Scientist: The target is a DUF488 domain-containing protein: MEVYTYQIAQWRLVKKLVPDALVIDTTVKSGIKQLAPTWDMVIAIKEGRITEEKYTRLYHRILDYSRRVYPEFWAALLRQPKVAIGCYCSRGKFCHRLLLAEYLGRLTSVKHIAEISK

The starting minibinder is: YSLREAYQFAVRVAFSALRAGEASSRIVRDFLDRVLRVYRSGSPDAADRLDDMGQEFGDRYLN

Co-folded model of the target and the binder:
């Protein structure tokens, strides 16, 4: 599986540069629920109430639960040759799109190709 | 990317945040006023600025 990451504002660039990738929105309020963190943890990290390490552990537990509840979704996801994982966080910052790319690497052969950016 | 497409993106993000209940109508109106000023500015970087504004607003209210 070849994995790309992108900021939601760059979705047009993803379609131009990697037209055959499955484009995924992982945001809490507008994305795919099977892959999104909880809003509470997004607010907690932004307010400095939890660490990046704690956020990572919480997000991994959410994904582990999602795999148990949505096994057919995850089977289809893990068969994709190319995916682009998006959220709203700034480039270079701690973000669940990067955590999801790493998590997928525990489940299948993954190559993180690039962040799609200008 | 066209200035019009960047404007449309920022507007979609604003209304998504309002519909999600995370941004008040005042916050959305203030944001849309800033978006419109950049759109009308004639600045050569206006499209990039609008994309950045939409991205930052989405990070705060939708992420």

All structures and binding outcomes here are computed predictions, with no measurements behind them.

If we make p.Ala20Ser and p.Pro44Glu in the binder, do we lose affinity?

Colleague: No, we gain predicted affinity, and this mutant becomes the reference. In helix 1, Ser20 rests against target Lys29 as alanine did, while loop position 44 has no lasting target contact either way. The contacts don't explain the gain, and neither substitution can take sole credit.

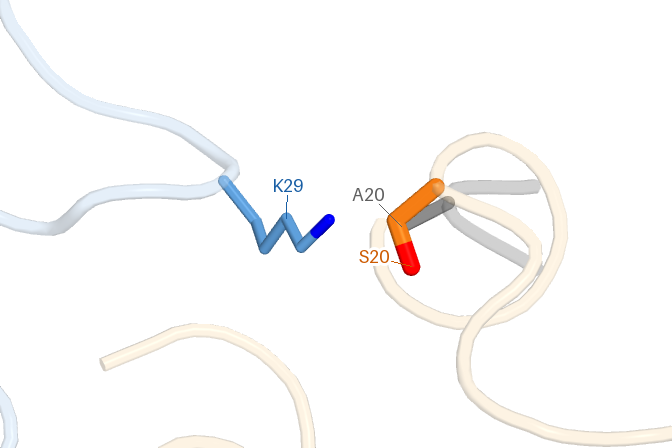
p.Ala20Ser, with the old side chain gray, the new one orange and target Lys29 blue. The close-ups each come from a single predicted structure, whose polar contacts are dashed; the text goes by what most predictions agree on, which may be fewer bonds.

Scientist: With p.Tyr1Ala, is binding tightened or loosened?

Colleague: Tightened, by the look of the prediction, so Ala1 joins the reference. The terminal tyrosine lay against target Arg12, Leu13 and Lys118 and hydrogen-bonded to Leu13's backbone; alanine keeps none of this. Target Arg12 also loses a backbone hydrogen bond with binder Glu5 and a salt bridge with binder Asp51, and now sits near the binder's own Arg12. Asp51 gains contact with target Ala9, but these changes offer no clear reason for the improvement.

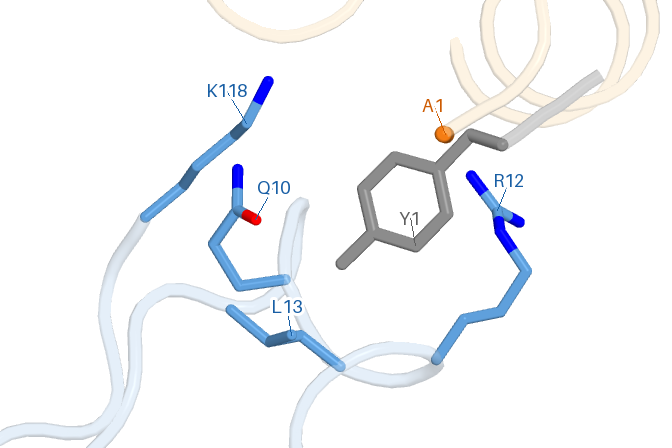
p.Tyr1Ala beside target Gln10, Arg12, Leu13 and Lys118.

Scientist: Do p.Glu22Met and p.Gln55Asn together reduce affinity?

Colleague: No, predicted affinity stays about level, and the reference stands. In the binder's loop, Met22 still touches target Lys29 and Trp39 but loses glutamate's salt bridge and hydrogen bond to them. In helix 3, Asn55 trades several hydrogen bonds to the target backbone for one to target Gln10. The substitutions could each be neutral, or could cancel.

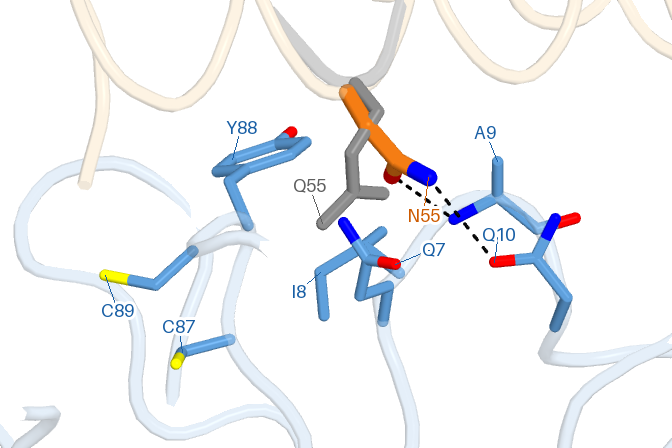
p.Gln55Asn among target Gln7, Ala9, Gln10 and Tyr88.

Scientist: With p.Glu22Gln and p.Gly54Trp, does the binder become less sticky?

Colleague: Yes, far less sticky in the prediction, which finds no reliable bound arrangement. Glutamine lacks the charge that paired with target Lys29, and tryptophan adds bulk to helix 3 where glycine just grazed target Tyr88. Either could be responsible, and neither is kept.

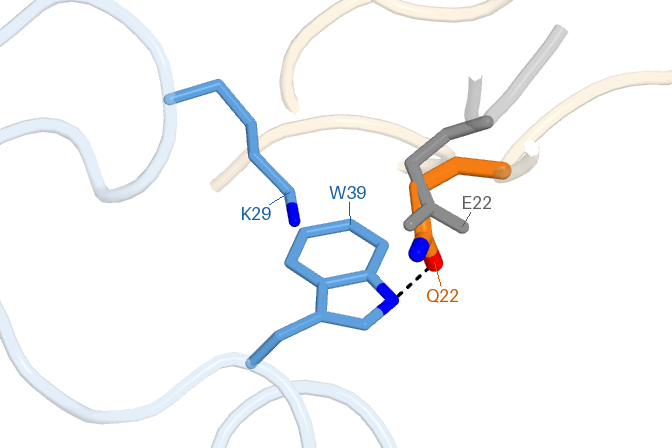
p.Glu22Gln beside target Lys29 and Trp39.

Scientist: What is your best estimate: does p.Asn63His strengthen, weaken or preserve binding?

Colleague: Weakens it, by the computed estimate, so Asn63 stays. Both versions of the binder's last residue share a backbone hydrogen bond with target Val28. Histidine reaches target Trp39, Val42, Lys46 and Cys87, but gives up packing against target Tyr88 and bonding to its backbone. The new contacts apparently cannot replace that specific polar fit.

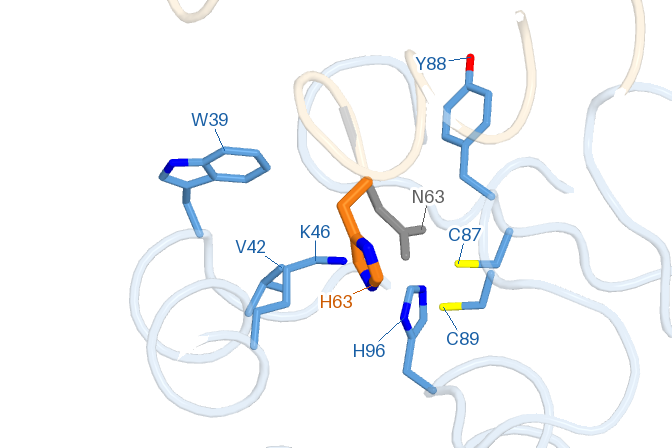
p.Asn63His among target Trp39, Val42, Lys46, Cys87 and Tyr88.

Scientist: If we make p.Arg60Met, do we lose affinity?

Colleague: No, predicted affinity is roughly kept, and the reference is unchanged. Either side chain on helix 3 only brushes target Trp39, so the charge here seems to matter little.

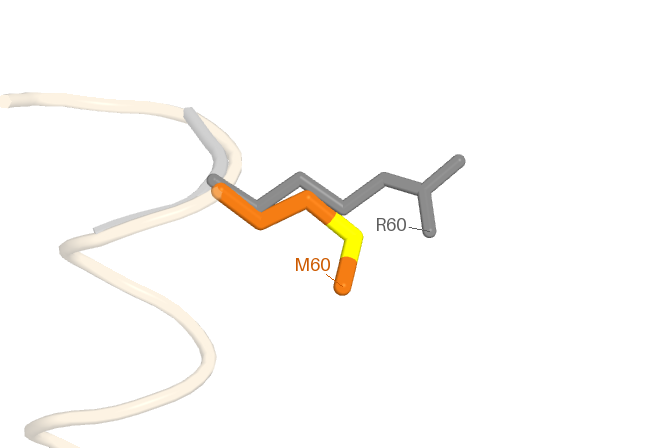
p.Arg60Met, with no target residue near enough to draw.

Scientist: Does p.Tyr61Leu tighten or loosen binding?

Colleague: It loosens predicted binding greatly, leaving no dependable placement, so Tyr61 stays. This helix 3 tyrosine only skims target Lys29 and Trp39, which hardly explains the loss. Its ring may support the binder's own shape.

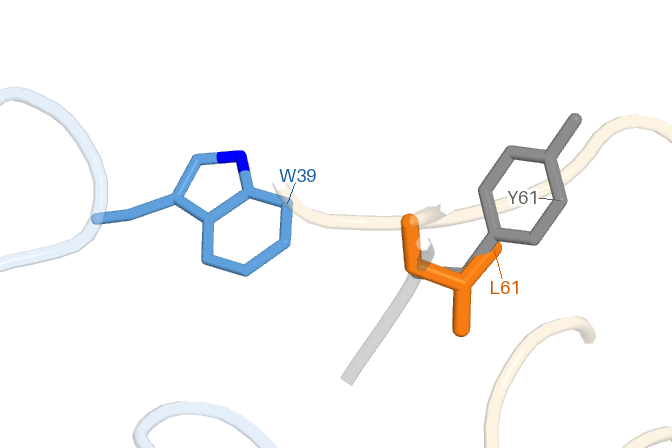
p.Tyr61Leu overlaid on the earlier design's pose, beside target Trp39.

Scientist: Does combining p.Glu22Pro with p.Tyr61Leu reduce affinity?

Colleague: Yes, predicted affinity drops sharply, the binding geometry is uncertain, and the pair is discarded. Proline cannot supply glutamate's polar bonds to target Lys29 and Trp39, but Leu61 alone already causes a large loss, so proline's share is unknown.

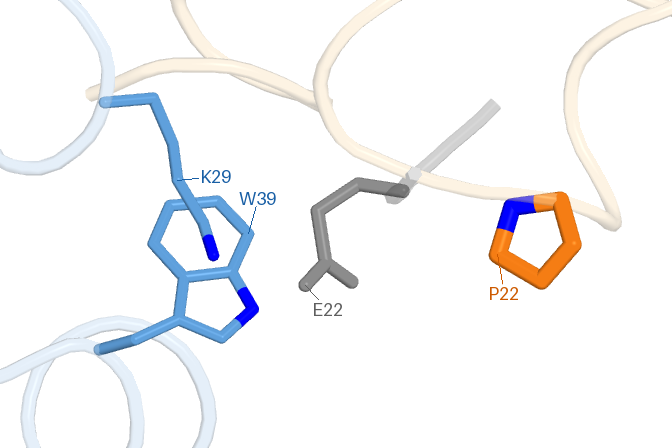
p.Glu22Pro overlaid on the earlier design's pose, beside target Lys29 and Trp39.

Scientist: Is the mutant with p.Glu22Tyr and p.Asp51Phe less sticky?

Colleague: Yes, it is predicted to be much less sticky, with no trustworthy complex, and we keep the reference. Tyrosine removes the charge facing target Lys29, while phenylalanine puts a large ring on helix 3 where aspartate touched target Ala9. Lost charge or crowding could each contribute.

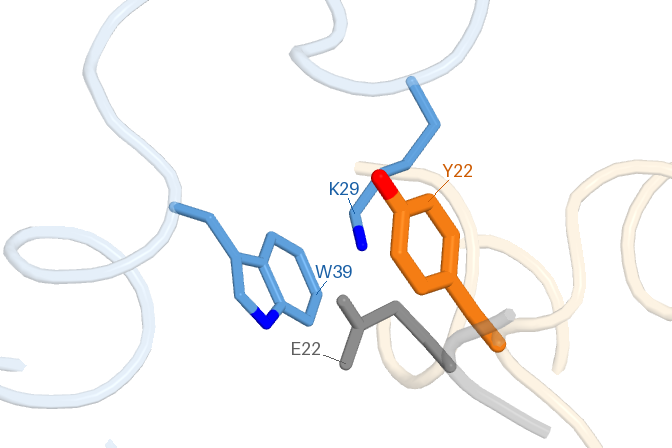
p.Glu22Tyr beside target Lys29 and Trp39.

Scientist: Would you estimate that p.Phe9Asn strengthens, weakens or preserves binding?

Colleague: Weakens it severely, by this prediction, and the binder cannot be placed with confidence. Phe9, which we retain, extends from helix 1 onto target Ile8 and Ala9. A small polar amide is probably a poor cover for that hydrophobic patch.

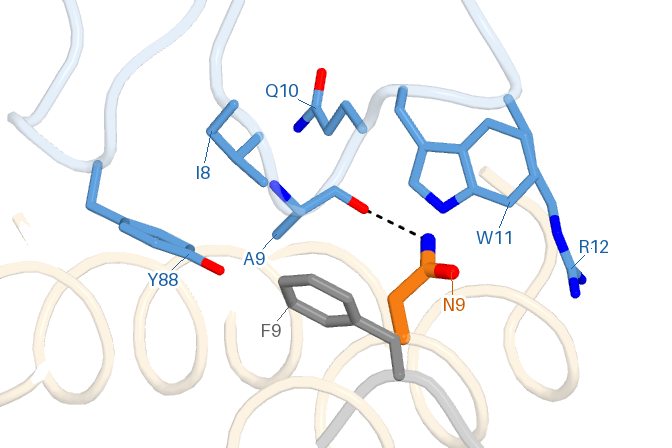
p.Phe9Asn near target Ile8, Ala9, Arg12 and Tyr88.

Scientist: If we make p.Glu5Lys and p.Glu22Lys, do we lose affinity?

Colleague: Yes, predicted affinity falls steeply, with no convincing bound structure, so both glutamates stay. Binder Glu5, in helix 1, forms a salt bridge with target Arg12, as Glu22 does with target Lys29. Lysines would presumably turn both attractions into repulsions, though their effects cannot be separated.

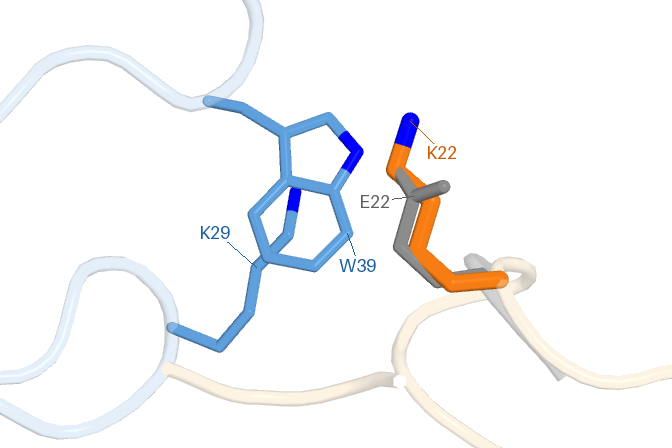
p.Glu22Lys beside target Lys29 and Trp39.

Scientist: With p.Leu62Phe, is binding tightened or loosened?

Colleague: Greatly loosened, as modelled, and no reliable fit emerges. Leu62, ending helix 3, nestles against target Lys29 and Tyr88 while its backbone hydrogen-bonds to those of target Val28 and Lys29. A larger, rigid ring may push those backbones apart. Leucine stays.

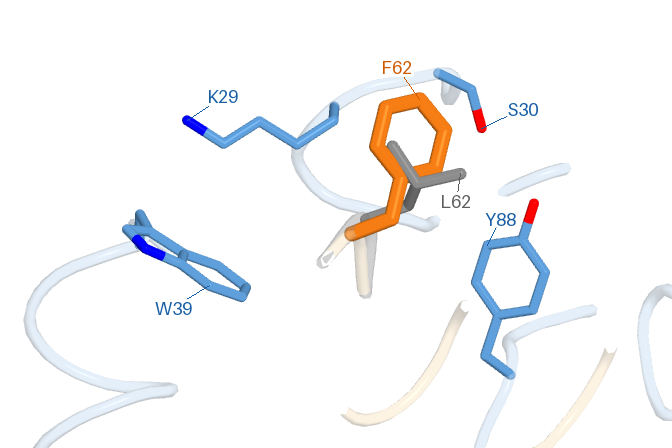
p.Leu62Phe among target Lys29, Ser30, Trp39 and Tyr88.

Scientist: Does p.Ala1Glu reduce affinity?

Colleague: No, it leaves predicted affinity about as is, and the reference keeps alanine. Neither residue engages the target steadily. Binder Asp51 regains its salt bridge with target Arg12 and leaves target Ala9, and the two chains' Arg12 residues separate, without evident net benefit.

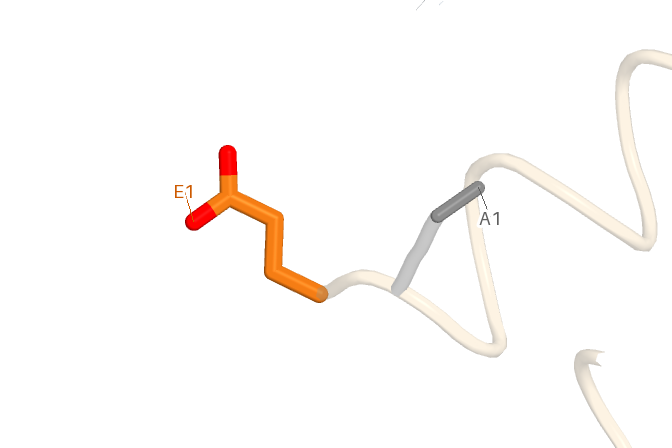
p.Ala1Glu, with the old binder overlaid on the new pose and no target residue near enough to draw.

Scientist: With p.Gln55Asn alone, does the binder become less sticky?

Colleague: No, it is predicted to be far stickier, and becomes the reference. Glutamine hydrogen-bonded to the backbones of target Ile8, Ala9, Cys87 and Tyr88. Asparagine keeps the Ala9 bond, adds one to target Gln10, and still lies against target Gln7 and Ala9. Both it and binder Val13 lose contact with target Tyr88, while binder Asp59 gains target Cys89. The shorter amide may seat helix 3 more comfortably. Since this gain disappears alongside p.Glu22Met, the methionine probably carries a real cost.

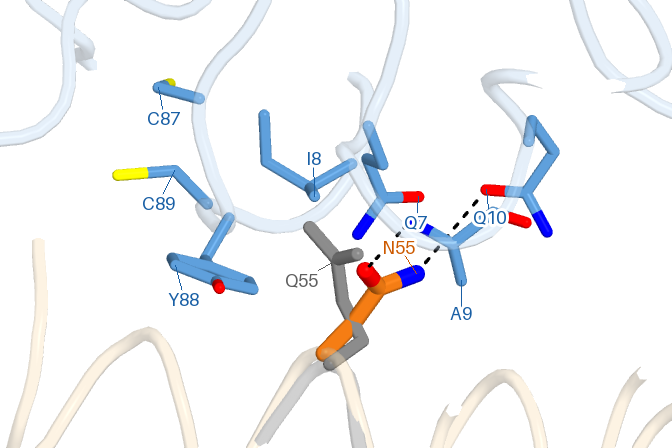
p.Gln55Asn among target Gln7, Ala9, Gln10, Tyr88 and Cys89.

Scientist: What is your estimate for p.Asp48Glu with p.Asn55Ile: stronger, weaker or preserved binding?

Colleague: Much weaker, by the computed estimate, with no credible placement, so neither is adopted. Isoleucine's branched, nonpolar side chain cannot hydrogen-bond to target Ala9 or Gln10. Glu48, also in helix 3, keeps the charge that paired with target Lys118 but lengthens its reach. Isoleucine seems the likelier cause, though it isn't tested alone.

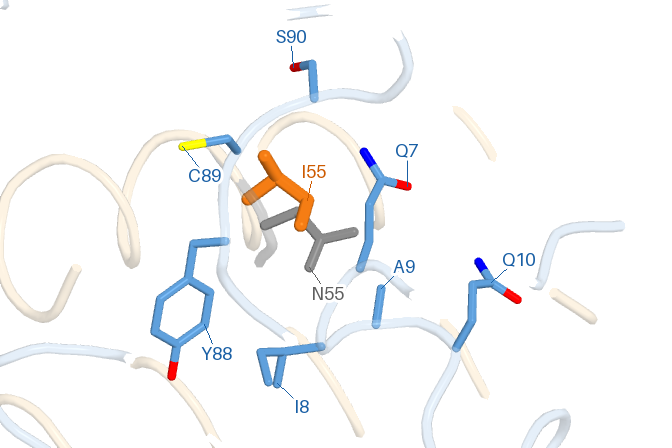
p.Asn55Ile among target Gln7, Ala9, Gln10 and Tyr88.

Scientist: If we make p.Glu22Val and p.Asp51Leu, do we lose affinity?

Colleague: Yes, predicted affinity falls a long way, and the reference holds. Val22 touches target Trp39 without a hydrogen bond and loses target Lys29 entirely. Leu51 meets target Trp11, giving up target Ala9 and a salt bridge with target Lys118. Binder Asn55 also shifts a hydrogen bond from target Gln10 to the backbone of target Tyr88. Hydrophobic contact appears to be a poor exchange for these charge pairs.

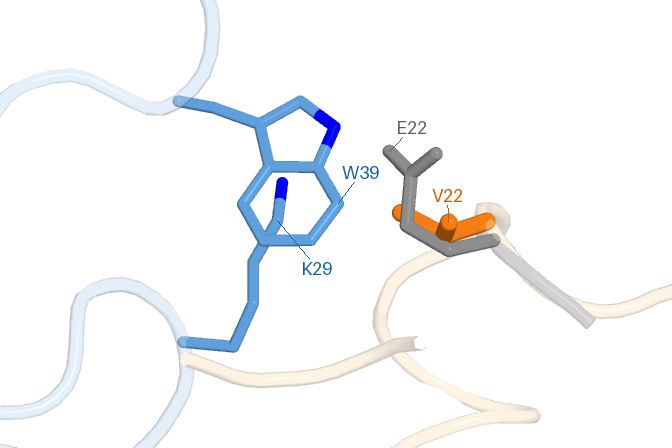
p.Glu22Val beside target Lys29 and Trp39.

Scientist: Which design comes out best overall?

Colleague: The one carrying p.Tyr1Ala, p.Ala20Ser, p.Pro44Glu and p.Gln55Asn, predicted to bind far better than the start, with a confidently modelled interface: ASLREAYQFAVRVAFSALRSGEASSRIVRDFLDRVLRVYRSGSEDAADRLDDMGNEFGDRYLN

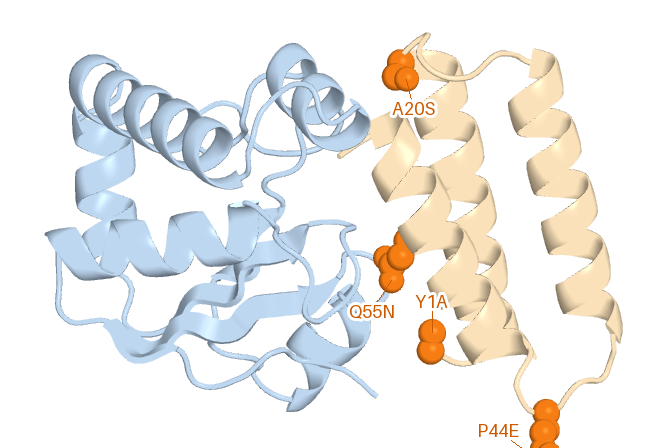
The whole final complex, with the target pale blue, the binder pale orange and side chains that differ from the start as orange spheres.

Scientist: What does this target want from a binder?

Colleague: The predictions favor acidic side chains facing its basic ones: binder Glu5 at target Arg12, Glu22 at target Lys29, Asp48 and Asp51 at target Lys118, and Asp59 at target Lys46. Glu22 has the best support, although it is only ever changed alongside another residue; the case for Asp59 rests on contacts alone.

They also favor a short amide at binder position 55, phenylalanine at 9 over target Ile8 and Ala9, and Leu62 and Asn63 holding the binder's tail against the target backbone and target Tyr88. Binder Tyr61 is worth keeping despite its marginal contact, whereas positions 1 and 60 tolerate change.

They argue against removing or reversing the interface's negative charges, putting a small polar residue at 9, or placing rings at 62 or 63. Bulk at 54 and a hydrophobic residue at 55 also look unfavorable, though that evidence comes only from paired substitutions.